Student: A glutamine flanked by cysteines stands out in one loop of our target, annotated as the molecular chaperone DnaK from Pseudomonadota.

The target reads: MTVDLKPFRDRIEADLTRLEAAIEEIQRSAAPVTLDQSSVGRLSRMDALQQQAMAQGTLGRLRVSRRRLLAAIERIETGVFGRCCQCDDAIESDRLEADPGTVFCLECAAERGAGDGR

The starting nanobody reads: EVQLVESGGGLVQTGDSLRLSCAASGSISSSGATAWFRQAPGKQRELVARVNHRGTILYADFAKVRFTISRDTAKQTVYLQMSSLRPEDTAVYYCAVIEEGFFYWGQGTQVTVSS

How do they meet?

Tutor: All structures and binding effects here are computed, and none is measured. Numbering is sequential along each chain, rather than by an antibody scheme. The binder's CDR2 meets the target loop around that glutamine, Q86, while CDR3 and the framework lie along the target helix carrying R67 to T78.

Student: The first step changes the binder by S31D/R50I. What happens?

Tutor: S31 in CDR1 grazes target C85, Q86 and R112, and R50 in CDR2 forms a salt bridge with target D88. The predicted effect is strongly negative. No reliable binding arrangement emerges. Losing the bridge could explain that, but this step cannot separate the changes.

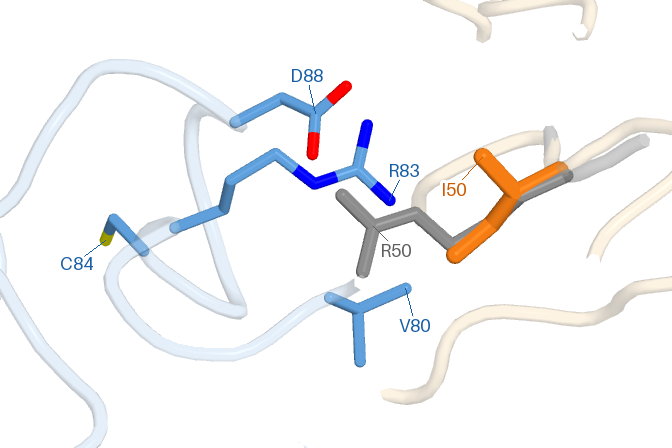
R50I near target V80, R83 and D88, with the old side chain gray, the new one orange and target residues blue. The close-ups each come from a single predicted structure, whose polar contacts are dashed; only those that persist from model to model count as bonds in the text.

Student: What about S31Y/F103M?

Tutor: Besides the lightly engaged S31, this replaces CDR3's F103, which rests on target E74 and R75. Predicted affinity holds steady. Y31 lies against Q86 and R112, M103 keeps only E74, and binder Y104 gains a hydrogen bond to R67, so gains and losses may cancel.

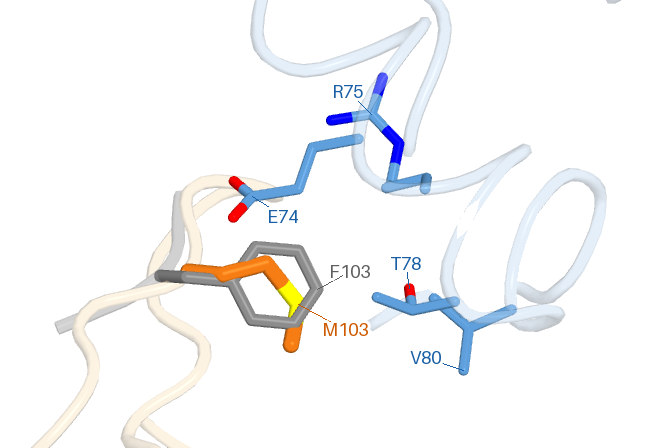
F103M beside target E74, R75, T78 and V80.

Student: And A33M alone?

Tutor: A33 in CDR1 has no lasting contact with the target. Predicted affinity increases, making this the current lead. Methionine reaches target C85 and Q86, and binder F103 picks up V80. The longer, flexible side chain probably fills space that alanine leaves empty.

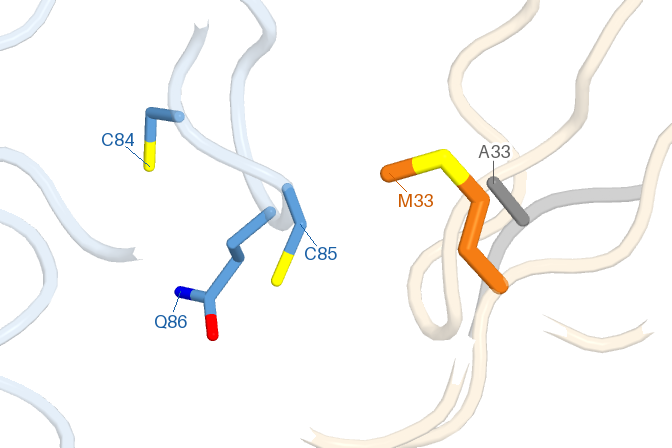
A33M beside target C84, C85 and Q86.

Student: How does R54K/F102L compare with that?

Tutor: R54 in CDR2 pairs with target E111, and F102 in CDR3 covers R67, R68 and A71. This variant is expected to be a weaker binder. K54 finds no steady partner and L102 only skims the helix. Either loss could be responsible.

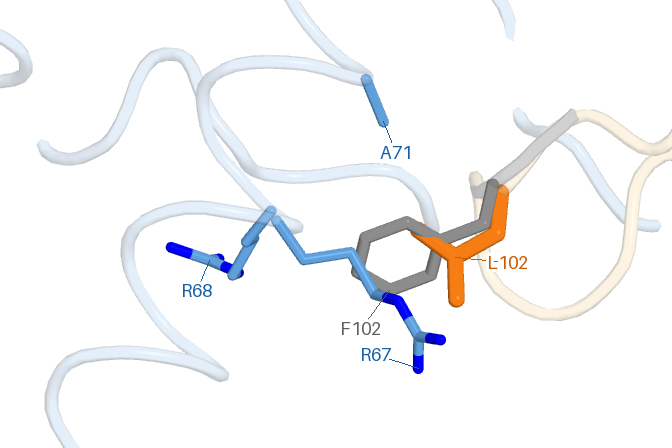
F102L beside target R67, R68 and A71.

Student: Next comes R50K/G101D.

Tutor: R50 bridges to target D88, close to the like-charged R83, and the backbone of binder G101 in CDR3 hydrogen-bonds to R75. Predicted affinity decreases sharply. The complex has no dependable placement. Lysine may be a poor substitute despite its charge, or aspartate may disturb CDR3.

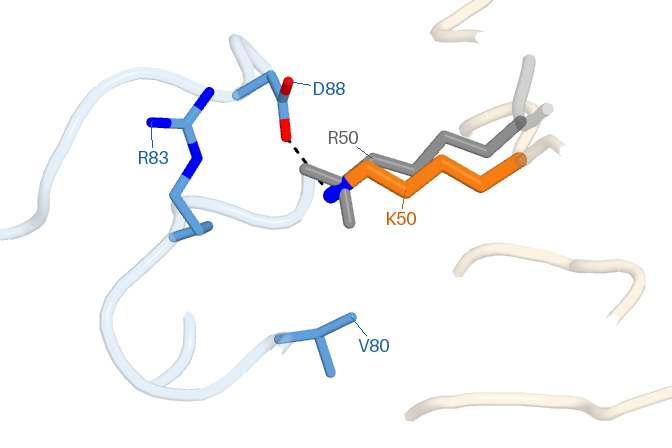
R50K near target V80, R83 and D88.

Student: What does E100I/G101I do?

Tutor: In CDR3, E100 has a salt bridge to target R112, and G101 its backbone bond to R75. The predicted effect is negative and large. No trustworthy arrangement appears, perhaps because adjacent branched side chains restrict the loop's shape.

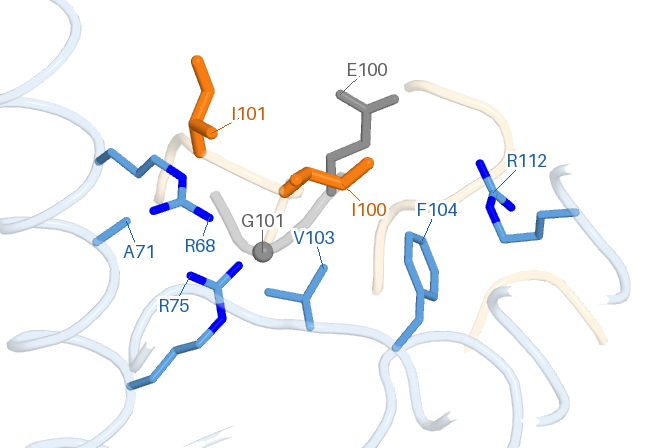
E100I/G101I near target R68, R75, V103 and R112.

Student: Suppose we take R54K/G101K.

Tutor: These binder residues hold target E111 and R75, respectively. We expect a weaker binder. The nanobody shifts: K54 keeps E111 and touches Q86, while K101 reaches V64. CDR3 makes new contacts with R68 and R75 but loses those from E100 to R112, F102 to A71 and F103 to V80. Lysine may sit badly beside this arginine-rich helix.

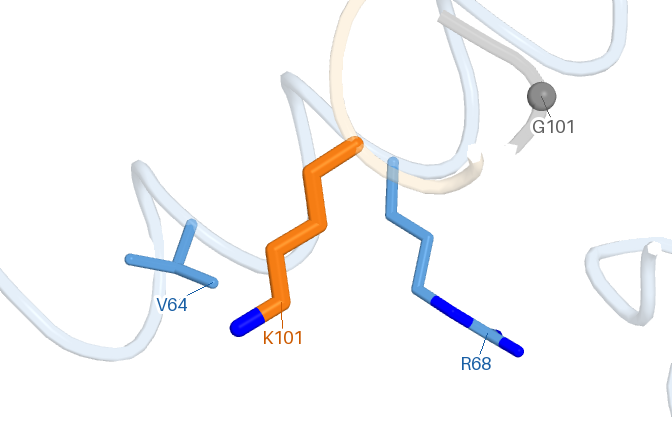
G101K near target V64 and R68, with the old binder laid onto the new pose.

Student: And R50L/R54M?

Tutor: The two CDR2 arginines pair with target D88 and E111. Predicted affinity decreases steeply. No convincing complex forms, plausibly because neutral side chains leave both acids unpartnered.

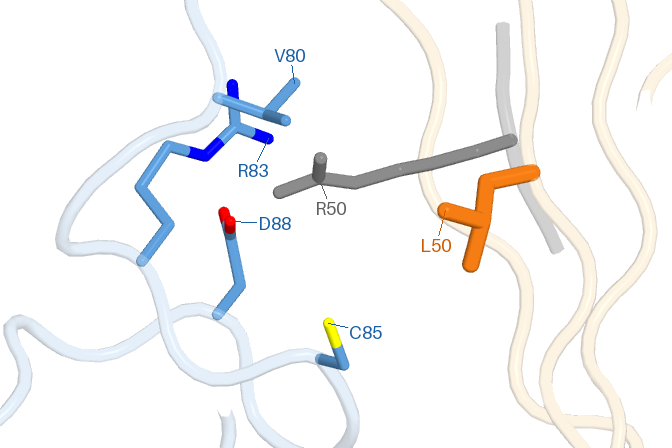
R50L near target V80, R83 and D88.

Student: E100R reverses a charge. What follows?

Tutor: The binder's glutamate pairs with target R112. The predicted effect is neutral. R100 now sits near a like charge without evident cost, suggesting that the bridge contributes little.

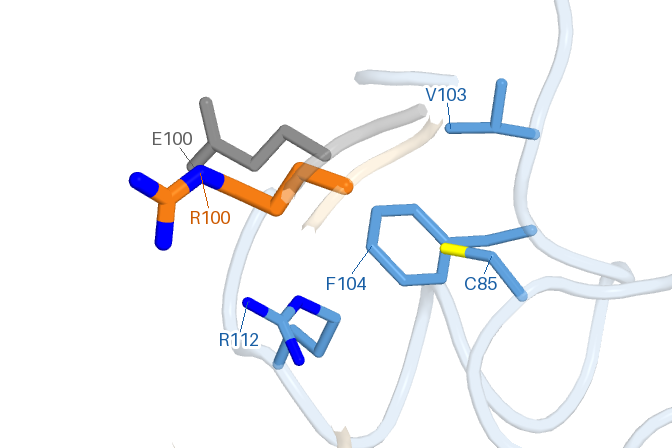
E100R near target V103, F104 and R112.

Student: What about M33V/F103L?

Tutor: M33 lies against target C85 and Q86, and F103 against E74, R75, T78 and V80. Predicted affinity is about the same. V33 keeps C85, and L103 keeps E74 and R75, so smaller hydrophobic residues seem adequate in this pairing.

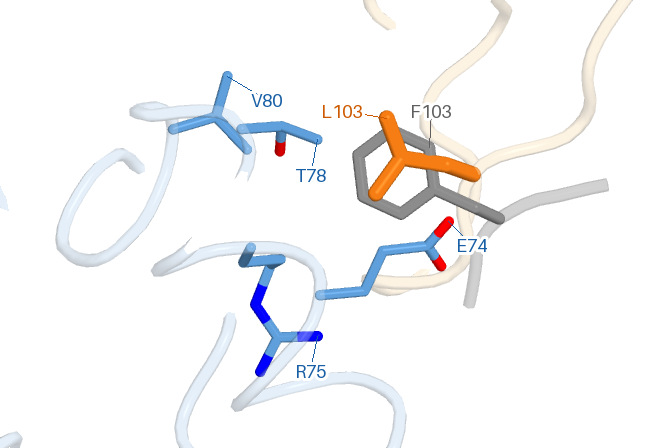
F103L beside target E74, R75, T78 and V80.

Student: And S31D by itself?

Tutor: In the current lead, S31 just brushes target R112. Binding is expected to stay level. D31 gains a salt bridge to R112, to no apparent benefit. That points to R50I as the likely trouble in the first step, though the background differs.

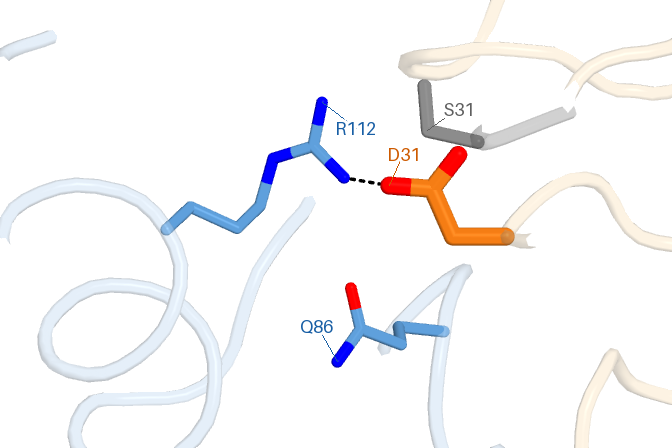
S31D near target Q86 and R112.

Student: How does N52A/H53Q fare?

Tutor: In CDR2, N52 hydrogen-bonds to the backbone of target Q86, and H53 leans on that residue. The predicted effect is positive, and this becomes the current lead. A52 nestles against C87 and D88. Q53 bonds backbone to backbone with C85 and Q86, as R54 does with Q86, and binder T56 bonds to the C87 backbone. The loops seem to fit more closely, though neither change can take sole credit.

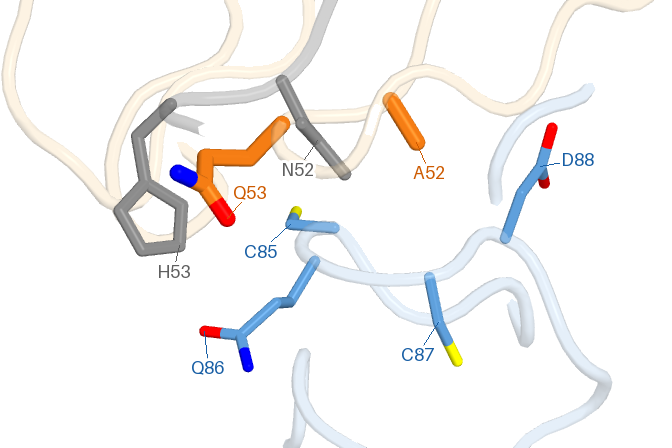
N52A/H53Q beside target C85, Q86, C87 and D88.

Student: Then G32N/R50P?

Tutor: G32 in CDR1 grazes target C85, while R50 touches V80 and bridges to D88. This is expected to be a much weaker binder. N32 still only grazes C85, and P50 touches D88 without a charge. M33 gains a backbone bond to C85, but Q53, R54 and T56 each lose one to the target loop. Proline may both remove an anchor and distort CDR2.

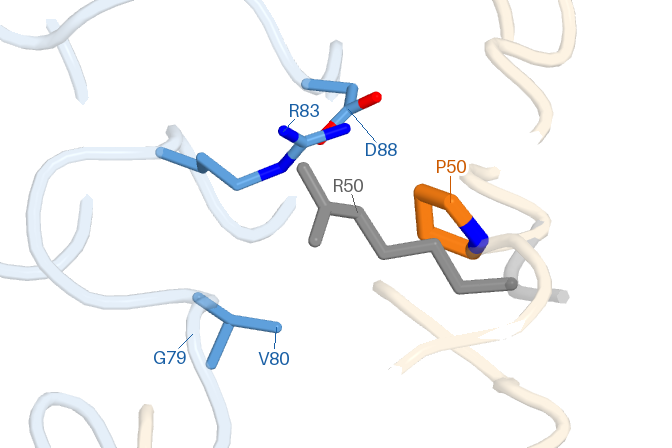
R50P near target V80, R83 and D88.

Student: What does S30R do?

Tutor: S30 in CDR1 has no consistent target partner. Predicted affinity is essentially unchanged. Arginine finds none either, so the position probably lies outside the interface.

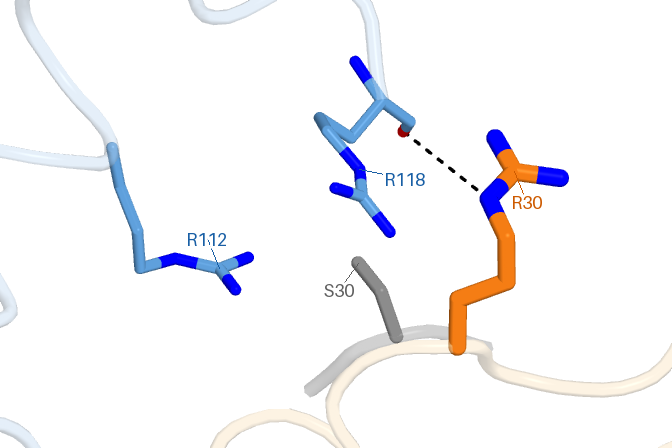
S30R with target R112 and R118.

Student: And M33I/R50I?

Tutor: M33 now contacts target C85 and D88, and R50 holds V80 and D88. The predicted effect is heavily negative. No credible placement remains. Losing R50 is the likelier cause, since the similar valine is tolerated at position 33 in an earlier pairing.

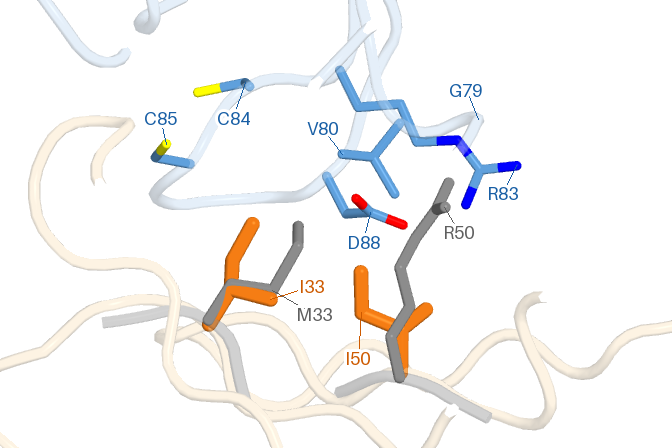
M33I/R50I near target V80, R83, C85 and D88.

Student: How about E100D?

Tutor: Binder E100 now only skims target V103 and R112. The predicted effect is negligible. D100 brushes V103 and F104, again suggesting a loosely engaged position.

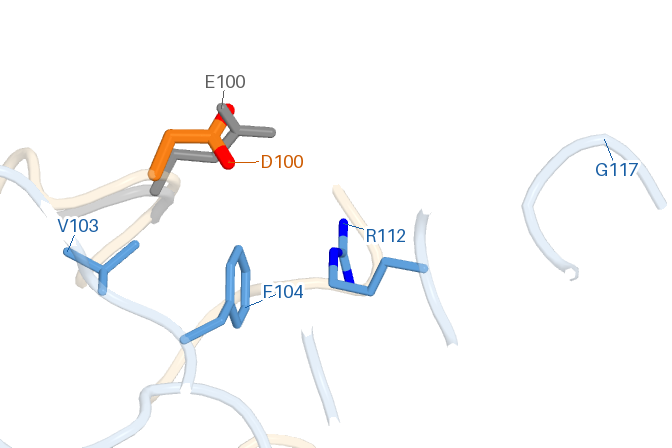
E100D near target V103, F104 and R112.

Student: What comes of R54K/G101Q?

Tutor: R54 holds target Q86 and E111, and binder G101 bonds to R75 through its backbone. Predicted affinity increases, giving a new current lead. K54 keeps the arginine's contacts. Q101 retains the R75 bond and adds target R68, G101 and V103. Binder I98 gains R75 and C85, while F103 trades V80 for A71, which F102 releases. Neutral glutamine plausibly fills space without adding charge, but it is never tested alone.

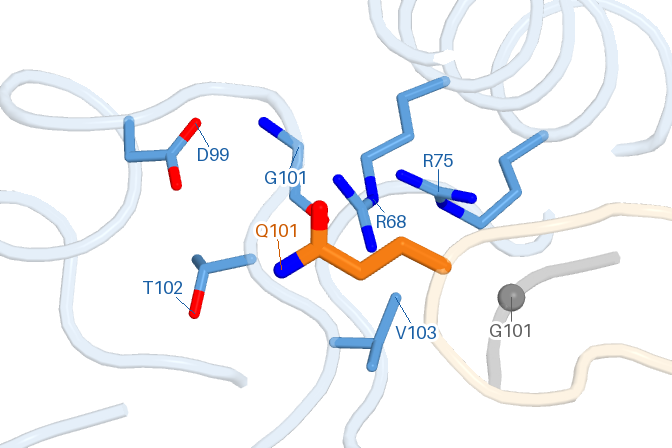
G101Q among target R68, R75, G101 and V103.

Student: And L58Y?

Tutor: L58 in CDR2 makes slight contact with target D88. This is expected to be an equally strong binder. Tyrosine engages D88 no further, while M33 loses D88 and F103 loses T78, so the change is left behind.

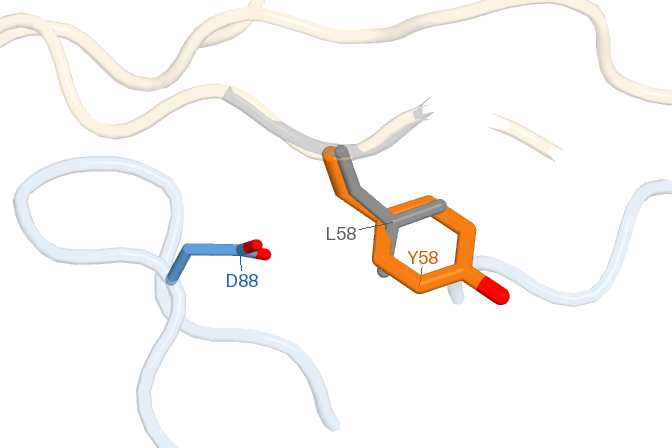
L58Y near target D88.

Student: Which design comes out best overall?

Tutor: The one carrying A33M/N52A/H53Q/R54K/G101Q. It is expected to be a much stronger binder than the start, and its interface is modelled with confidence.

Its sequence is: EVQLVESGGGLVQTGDSLRLSCAASGSISSSGMTAWFRQAPGKQRELVARVAQKGTILYADFAKVRFTISRDTAKQTVYLQMSSLRPEDTAVYYCAVIEEQFFYWGQGTQVTVSS

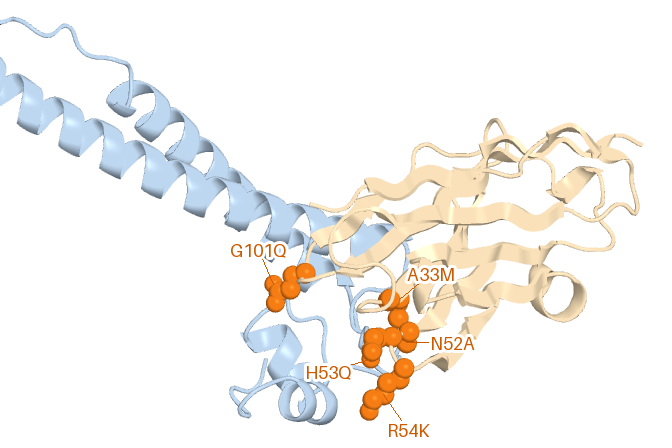
The final complex, with the target pale blue, the binder pale orange and side chains that differ from the start as orange spheres.

Student: So what does this target want from a binder?

Tutor: At the target's cysteine-rich loop, the predictions favor R50 facing D88, a hydrophobic residue such as methionine at 33 against C85, and the A52 and Q53 pair, with CDR2 bonding to the loop's backbone. They also favor a positive side chain at 54 for E111.

Along the helix, they favor glutamine at binder position 101, seen together with K54, and hydrophobic cover from F102 and F103, with 103 accepting leucine or methionine in the pairings tried. Framework F37 and W105, never varied, meet target T78 and E74. Binder positions 30, 31, 58 and 100 appear tolerant but offer no gain.

Above all, avoid replacing R50: every variant lacking it is predicted to bind far more weakly, although each carries a second change. Aspartate, lysine or isoleucine at 101 and leucine at 102 deserve caution too, with the same caveat.